Designing a minibinder against a Cellulosilyticum MazG

The surface this binder covers is a helical face of MazG nucleotide pyrophosphohydrolase from Cellulosilyticum, where aromatic and aliphatic side chains lie among acidic and basic ones. The 79-residue minibinder meets it with helices 3 and 4 and the loop between them. All structures and binding effects here are computed rather than measured.

Target: MGLVELYQSYSEINRDYMTFIEETVSIDFKNNQPEEILQLLTQAKKGFEELIAASNEIELREADETNFKDLKYLLVDALFLAIDLLDFYKAGEEGRFKMRVLNHLNKKRRAEMFNEANQMGCPIKQM

Starting binder: MIERLVKELEAADEEGAPEILSNFAEEYYEKRGIGSVNRDEVELFAEVFYDNIKDNSDEDLEYYVERFLKHVESLSRSQ

Computed backbone of the complex, before any changes:
């Protein structure tokens, strides 16, 4: 698996994952299928774990080092979110779940504002 | 291990905390018998975790230390 393919895989998993958790929080967990929440978060966690493992196998060109570092950060960050959300949901800690999601979104928003101001040209958003 | 980490983090300033977390993650992997540990990877784990908690300090320090170890454990399984 090359760097471009790794980034594409991350983007596909993360898009569905973030869409789901944003909707779940916005409707205050009124989705009546707890199994669906657990399944999606478990699948996302597995997906990010597999991509992190695959990232350790990539042969890097010097030109790719910055983009790879940025992608690795995004993978680990997404995995840490999945770990927290699973734990909080299983423990019935919906308040911590919501706060963790909101803090994550605020972090991404700050990273987007930083990248726009600096016009870094990086295809991967930074914190 | 947890009590030591809590004590070191209580004594550290914000600049020192990621290094302390990195050192403890390395020690955790060594205790688990995981072979060579990539220091850059461990530093990334500590950086990401610290970034996630630095603006969300509603919990006591022991709680965050326990969260950190759960994250480190999960990453050790992906290898």
């Amino acid at each position: 698996m090359g760097l471009v393919e790794l980034y594409q895989s991350y983007s596909e998993i993360n898009r569905d994952y973030m869409t789901f958790i944003e909707e779940t929080v916005s409707i205050d967990f009124k989705n009546n299928q707890p199994e669906e929440i657990l399944q999606l978060l478990t699948q996302a966690k597995k997906g990010f774990e597999e991509l992190i493992a695959a990232s350790n196998e990539i042969e890097l060109r010097e030109a790719d080092e910055t983009n790879f570092k940025d992608l690795k950060y995004l993978l680990v960050d997404a995995l840490f979110l999945a770990i927290d959300l699973l734990d909080f949901y299983k423990a019935g800690e919906e308040g911590r779940f919501k706060m963790r999601v909101l803090n994550h979104l605020n972090k991404k928003r700050r990273a987007e504002m930083f990248n726009e101001a600096n016009q870094m040209g990086c295809p991967i958003k930074q914190m | 291990m947890i009590e030591r980490l809590v004590k070191e983090l209580e004594a550290a300033d914000e600049e020192g905390a990621p290094e302390i977390l990195s050192n403890f993650a390395e020690e955790y992997y060594e205790k688990r018998g995981i072979g060579s540990v990539n220091r850059d990877e461990v530093e990334l784990f500590a950086e990401v975790f610290y970034d996630n908690i630095k603006d969300n300090s509603d919990e006591d320090l022991e709680y965050y230390v326990e969260r950190f170890l759960k994250h480190v454990e999960s990453l050790s399984r992906s290898q």

Each round makes substitutions in the parent, meaning the best binder so far, and is compared with it.

Round 1 changes serine 78 to leucine in helix 4, and the predicted grip on the target tightens. Serine rests against target Glu49, while leucine also reaches Ile52, probably burying more nonpolar surface. This variant becomes the parent.

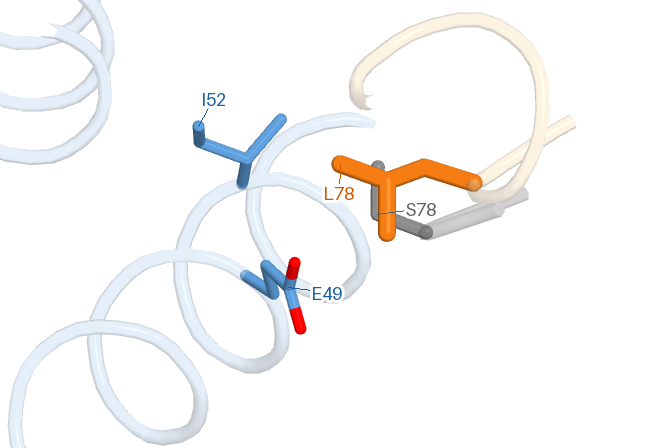
Serine 78 to leucine, with the old side chain gray, the new one orange, and target Glu49 and Ile52 blue. Dashes in these pictures mark polar contacts in a single prediction; only those that persist from model to model count as bonds in the text.

Round 2 pairs asparagine 52 to tyrosine with arginine 67 to glutamine, which hurts modelled binding. In helix 3, position 52 trades hydrogen bonds to target Asp77 and Lys107 for contact with Arg100. In helix 4, position 67 loses salt bridges to target Asp84 and Asp87, though glutamine hydrogen bonds to Asp84. Either loss could matter, and the parent stays.

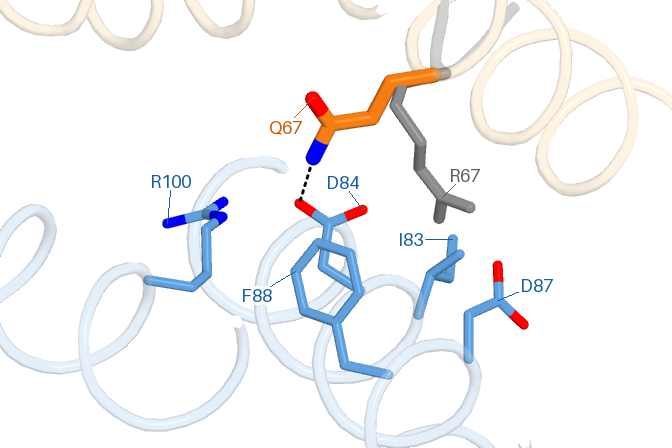
Arginine 67 to glutamine, near target Asp84, Asp87 and Arg100.

Round 3 combines phenylalanine 45 to valine, asparagine 56 to threonine, tyrosine 63 to glutamine and leucine 78 to arginine. From what the model says, the set likely diminishes binding greatly. Position 45 shifts from target Val76 to Phe80, and loop position 56 still only grazes the target. Position 63 gives up its packing against target Phe88 and Arg96, while binder Arg78 leaves target Ile52 and puts positive charge near Lys72. Lost packing and repulsion are both plausible causes, and nothing is kept.

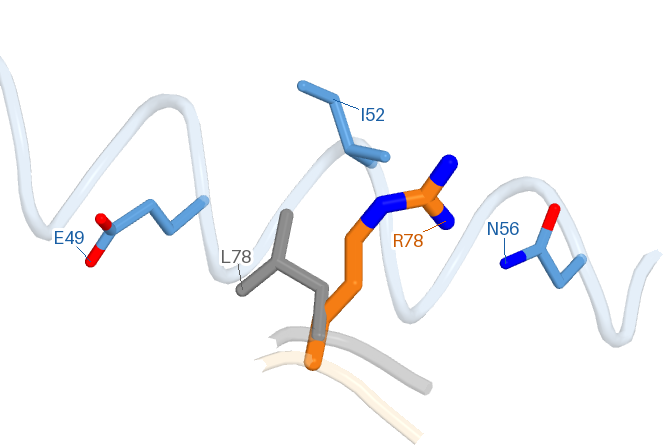
Leucine 78 to arginine, with target Glu49, Ile52 and Asn56.

Round 4, valine 48 to histidine with asparagine 56 to leucine, seems to hurt badly in the prediction. In the parent, Val48 of helix 3 nestles among target Tyr73, Val76, Asp77 and Phe80, where a bigger, more polar ring may not fit. The discarded variant cannot be placed reliably, so there are no new contacts to check that against.

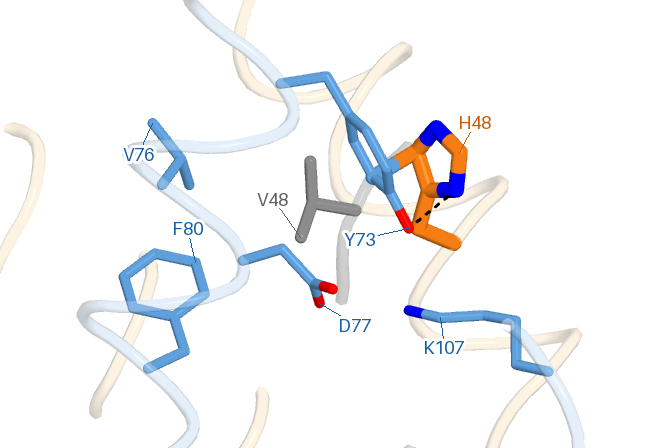
Valine 48 to histidine, among target Tyr73, Val76, Asp77 and Phe80.

Round 5 applies arginine 67 to glutamine alone, and binding is expected to go down. A hydrogen bond to target Asp84 replaces the salt bridges to Asp84 and Asp87, and a neutral amide apparently serves this acidic pair less well. That could account for round 2 as well. The arginine stays.

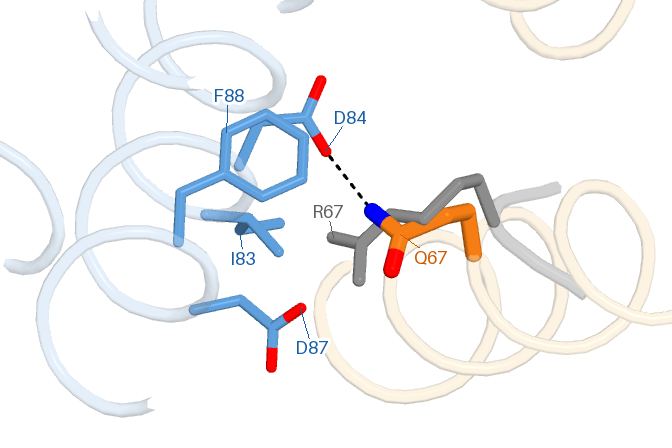
Arginine 67 to glutamine, beside target Ile83, Asp84, Asp87 and Phe88.

Round 6 makes phenylalanine 45 to tyrosine and glutamate 59 to methionine, and the computed grip is looser than before. Either ring at 45 touches target Val76, while loop position 59 exchanges its salt bridge with target Arg96 for simple packing. The cost may lie in the missing charge pair or in accommodating the hydroxyl. Neither substitution is retained.

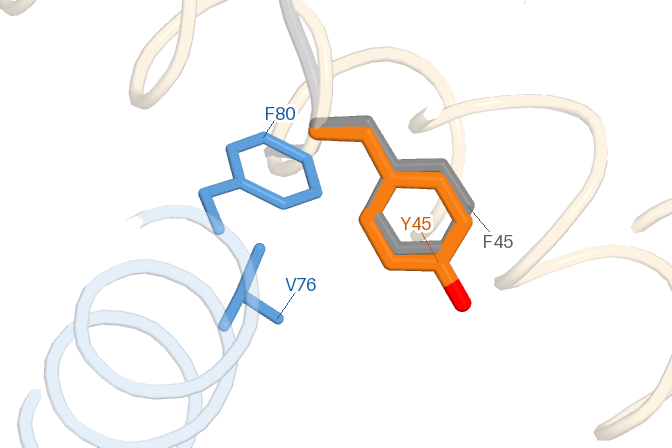
Phenylalanine 45 to tyrosine, with target Val76 and Phe80.

Round 7 introduces glutamate 41 to aspartate and tyrosine 63 to leucine, and the modelled grip loosens. The shorter acid in helix 3 still pairs with target Lys72, but leucine in helix 4 loses the ring's contacts with target Phe88 and Arg96. Binder Arg67 also parts from target Asp87 and lies near the positive Arg96 and Arg100. The lost ring looks the likelier cause, though it is not isolated. The parent stands.

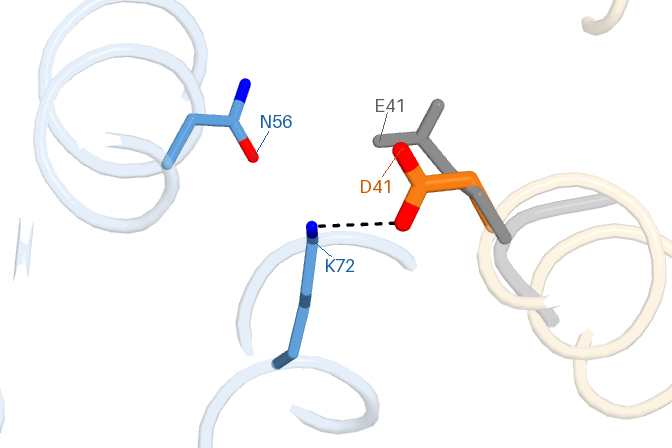
Glutamate 41 to aspartate, near target Asn56 and Lys72.

Round 8 brings leucine 44 to glutamate, phenylalanine 45 to leucine, glutamate 47 to aspartate and leucine 78 to aspartate, which together severely hurt predicted binding. The parent's Leu44 lies against target Lys72 and Tyr73, and its Leu78 against target Glu49 and Ile52. Acids may suit those packing roles poorly, but no dependable complex emerges to show it, and the set is dropped.

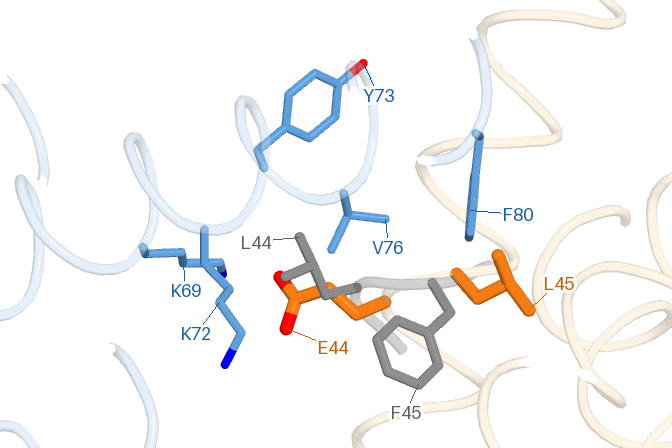
Leucine 44 to glutamate and phenylalanine 45 to leucine, with target Lys72, Tyr73 and Val76.

Round 9 tries valine 48 to phenylalanine, arginine 67 to lysine, histidine 71 to leucine and leucine 78 to tyrosine. By the model's account, they likely weaken binding sharply. All four positions touch the target in the parent, and the variant's placement is too uncertain to read contacts from. Crowding at 48 is one guess. The parent carries on.

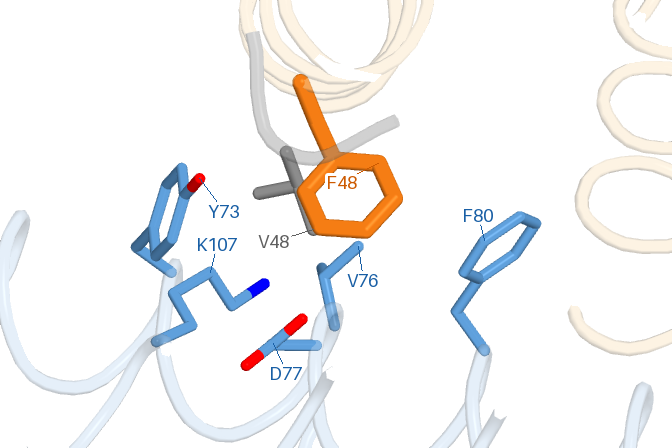
Valine 48 to phenylalanine, among target Tyr73, Val76, Asp77 and Phe80.

Round 10, tyrosine 63 to phenylalanine with histidine 71 to leucine, seems to help in the calculation. Binder Phe63 keeps the ring's contacts with target Phe88 and Arg96. In helix 4, position 71 gives up hydrogen bonds to target Asp84 and the Phe80 backbone, along with contact to Ile83, and now lies against Val76 and Phe80. Leucine plausibly suits that nonpolar patch, although the credit cannot be divided. Both enter the parent.

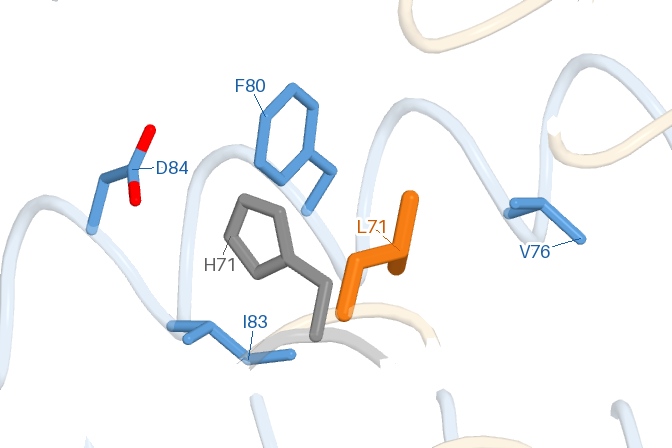
Histidine 71 to leucine, with target Val76, Phe80, Ile83 and Asp84.

Round 11 applies valine 48 to alanine and phenylalanine 63 to leucine, and binding is predicted to fall steeply. Alanine retains target Tyr73 but loses Val76 and Asp77, while leucine leaves target Phe88 and only brushes Arg96. Both smaller side chains probably underfill their sites, and neither is kept.

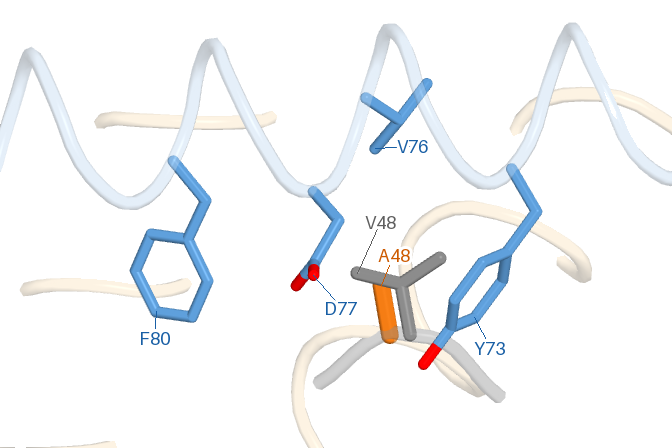
Valine 48 to alanine, with target Tyr73, Val76, Asp77 and Phe80.

Round 12 combines glutamate 30 to arginine, glutamate 47 to histidine, serine 74 to threonine and leucine 75 to methionine, and the predicted grip is tighter than before. In helix 4, position 74 trades a hydrogen bond with target Glu49 for packing against Ile83, and position 75 moves from target Leu79 to Ile52 while keeping Val76. Position 47 largely withdraws from target Tyr73, and position 30 in helix 2 has no lasting contact either way. Better nonpolar fit along helix 4 is a reasonable but unproven explanation. All four carry forward.

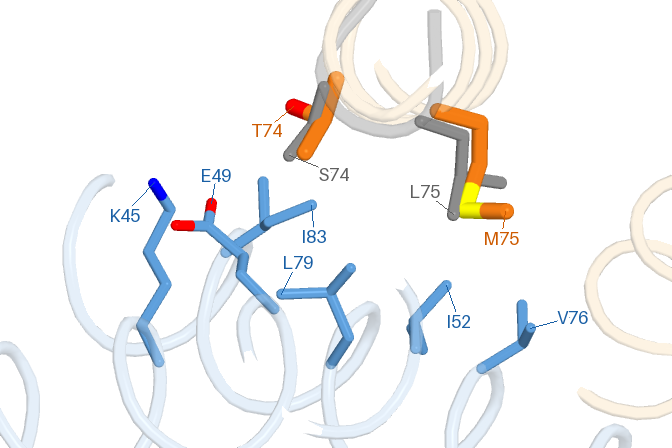
Leucine 75 to methionine and serine 74 to threonine, with target Glu49, Ile52, Val76 and Ile83.

Round 13 changes leucine 78 to isoleucine, and the computed grip loosens. Isoleucine keeps target Glu49 and Ile52 and adds Ala53, but the backbone hydrogen bond that this parent makes to target Asn56 disappears. Branching close to the backbone may suit this helix end less well, so leucine stays.

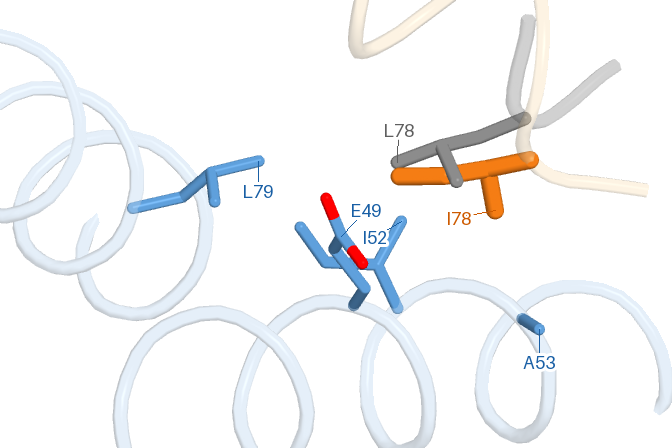
Leucine 78 to isoleucine, beside target Glu49, Ile52 and Ala53.

Round 14, aspartate 58 to serine, is about neutral for modelled binding. This loop aspartate only skims target Met99 and Asn103, and serine makes no persistent contact, so there is presumably little to lose. The parent is unchanged.

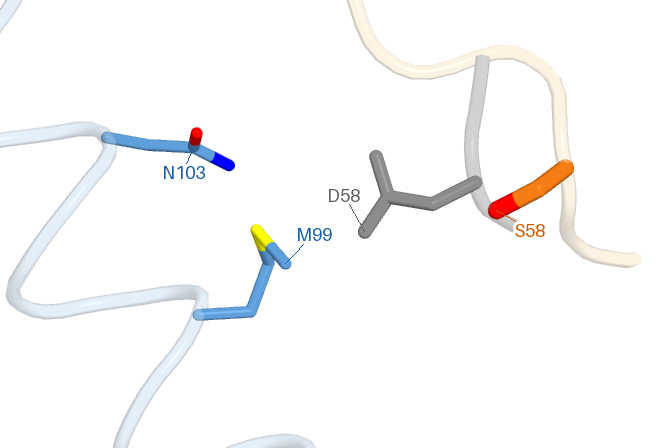
Aspartate 58 to serine, near target Met99 and Asn103.

Round 15 pairs aspartate 51 to arginine with leucine 71 to phenylalanine, which the model says likely diminishes binding a great deal. Position 51 in helix 3 loses its hydrogen bond to target Tyr73. The new ring at 71 touches target Val76 as well as Phe80, while binder Met75 loses its own contact with that valine. The missing bond, crowding or both could be responsible, and the pair is dropped.

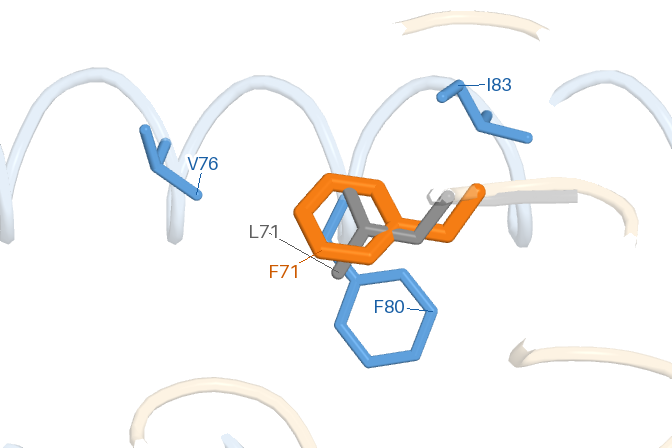
Leucine 71 to phenylalanine, with target Val76, Phe80 and Ile83.

Round 16, arginine 67 to glutamate, seems to hurt predicted binding heavily. Glutamate still touches target Phe80, but sets a negative charge beside Asp84 and Asp87, the arginine's salt bridge partners. Repulsion would explain a larger penalty than glutamine's, allowing for the different parents. Arginine remains.

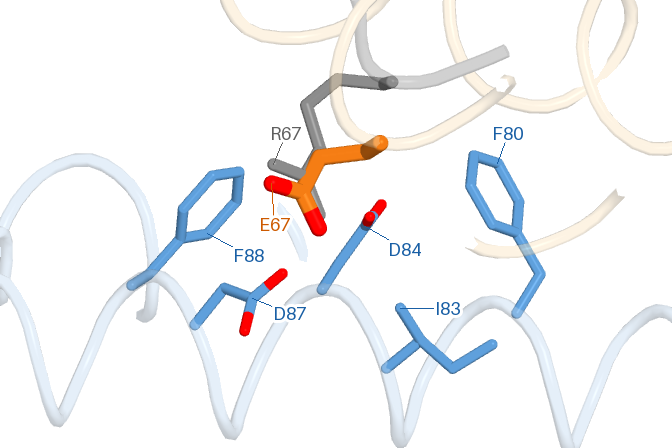
Arginine 67 to glutamate, beside target Phe80, Asp84 and Asp87.

Round 17 applies asparagine 52 to tyrosine alone, and binding is expected to stay roughly flat. Hydrogen bonds to target Asp77, Arg100 and Lys107 give way to a ring lying against Phe80, Arg100 and Asn103, apparently an even trade. This supports blaming the glutamine in round 2. The parent keeps asparagine.

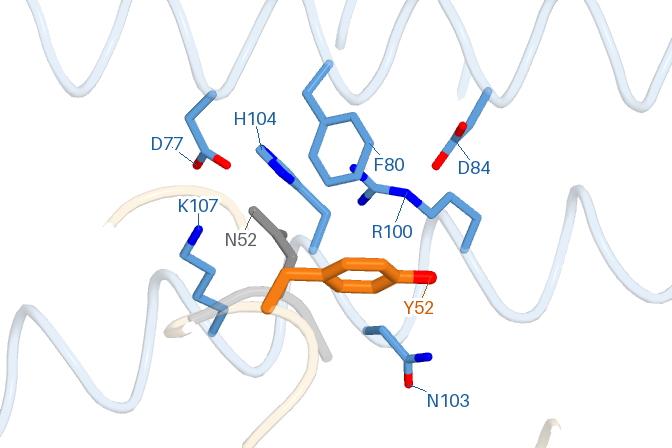
Asparagine 52 to tyrosine, with target Asp77, Phe80, Arg100, Asn103 and Lys107.

Round 18 makes leucine 44 to tyrosine, valine 48 to methionine, arginine 67 to lysine and threonine 74 to alanine, and the modelled grip is far looser than before. The set enlarges two residues facing target Tyr73, alters the partner of Asp84 and Asp87, and trims the one touching Ile83. Without a trustworthy bound arrangement, the cause remains open. None is kept.

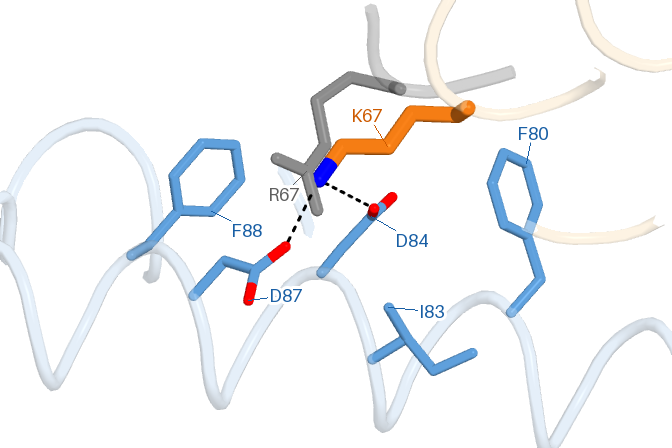
Arginine 67 to lysine, near target Phe80, Asp84, Asp87 and Phe88.

The best design is the one from round 12, predicted to bind far better than the start. It carries Arg30, His47, Phe63, Leu71, Thr74, Met75 and Leu78.

Final binder: MIERLVKELEAADEEGAPEILSNFAEEYYRKRGIGSVNRDEVELFAHVFYDNIKDNSDEDLEFYVERFLKLVETMSRLQ

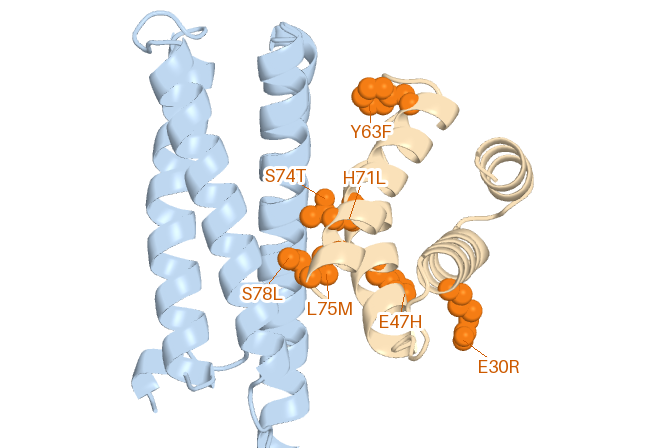
The final complex, with the target pale blue, the binder pale orange, and side chains that differ from the start as orange spheres.

Against this target, the predictions favor nonpolar packing flanked by matched charges. The clearest evidence, from single substitutions, supports arginine at binder position 67 facing target Asp84 and Asp87, and leucine at 78 against target Ile52. Combined substitutions suggest valine at 48, an aromatic ring at 63, and leucine, threonine and methionine at 71, 74 and 75 over target Phe80, Ile83, Val76 and Ile52. They also favor keeping binder Leu44 and Asp51 against target Tyr73, and binder Glu59 paired with target Arg96.

Binder positions 52 and 58 each tolerate the one alternative tried. The predictions disfavor glutamine and especially glutamate at 67, and even the modest switch to isoleucine at 78. More tentatively, they argue against charge at 78, losing the ring at 63, and either enlarging or shrinking the valine at 48.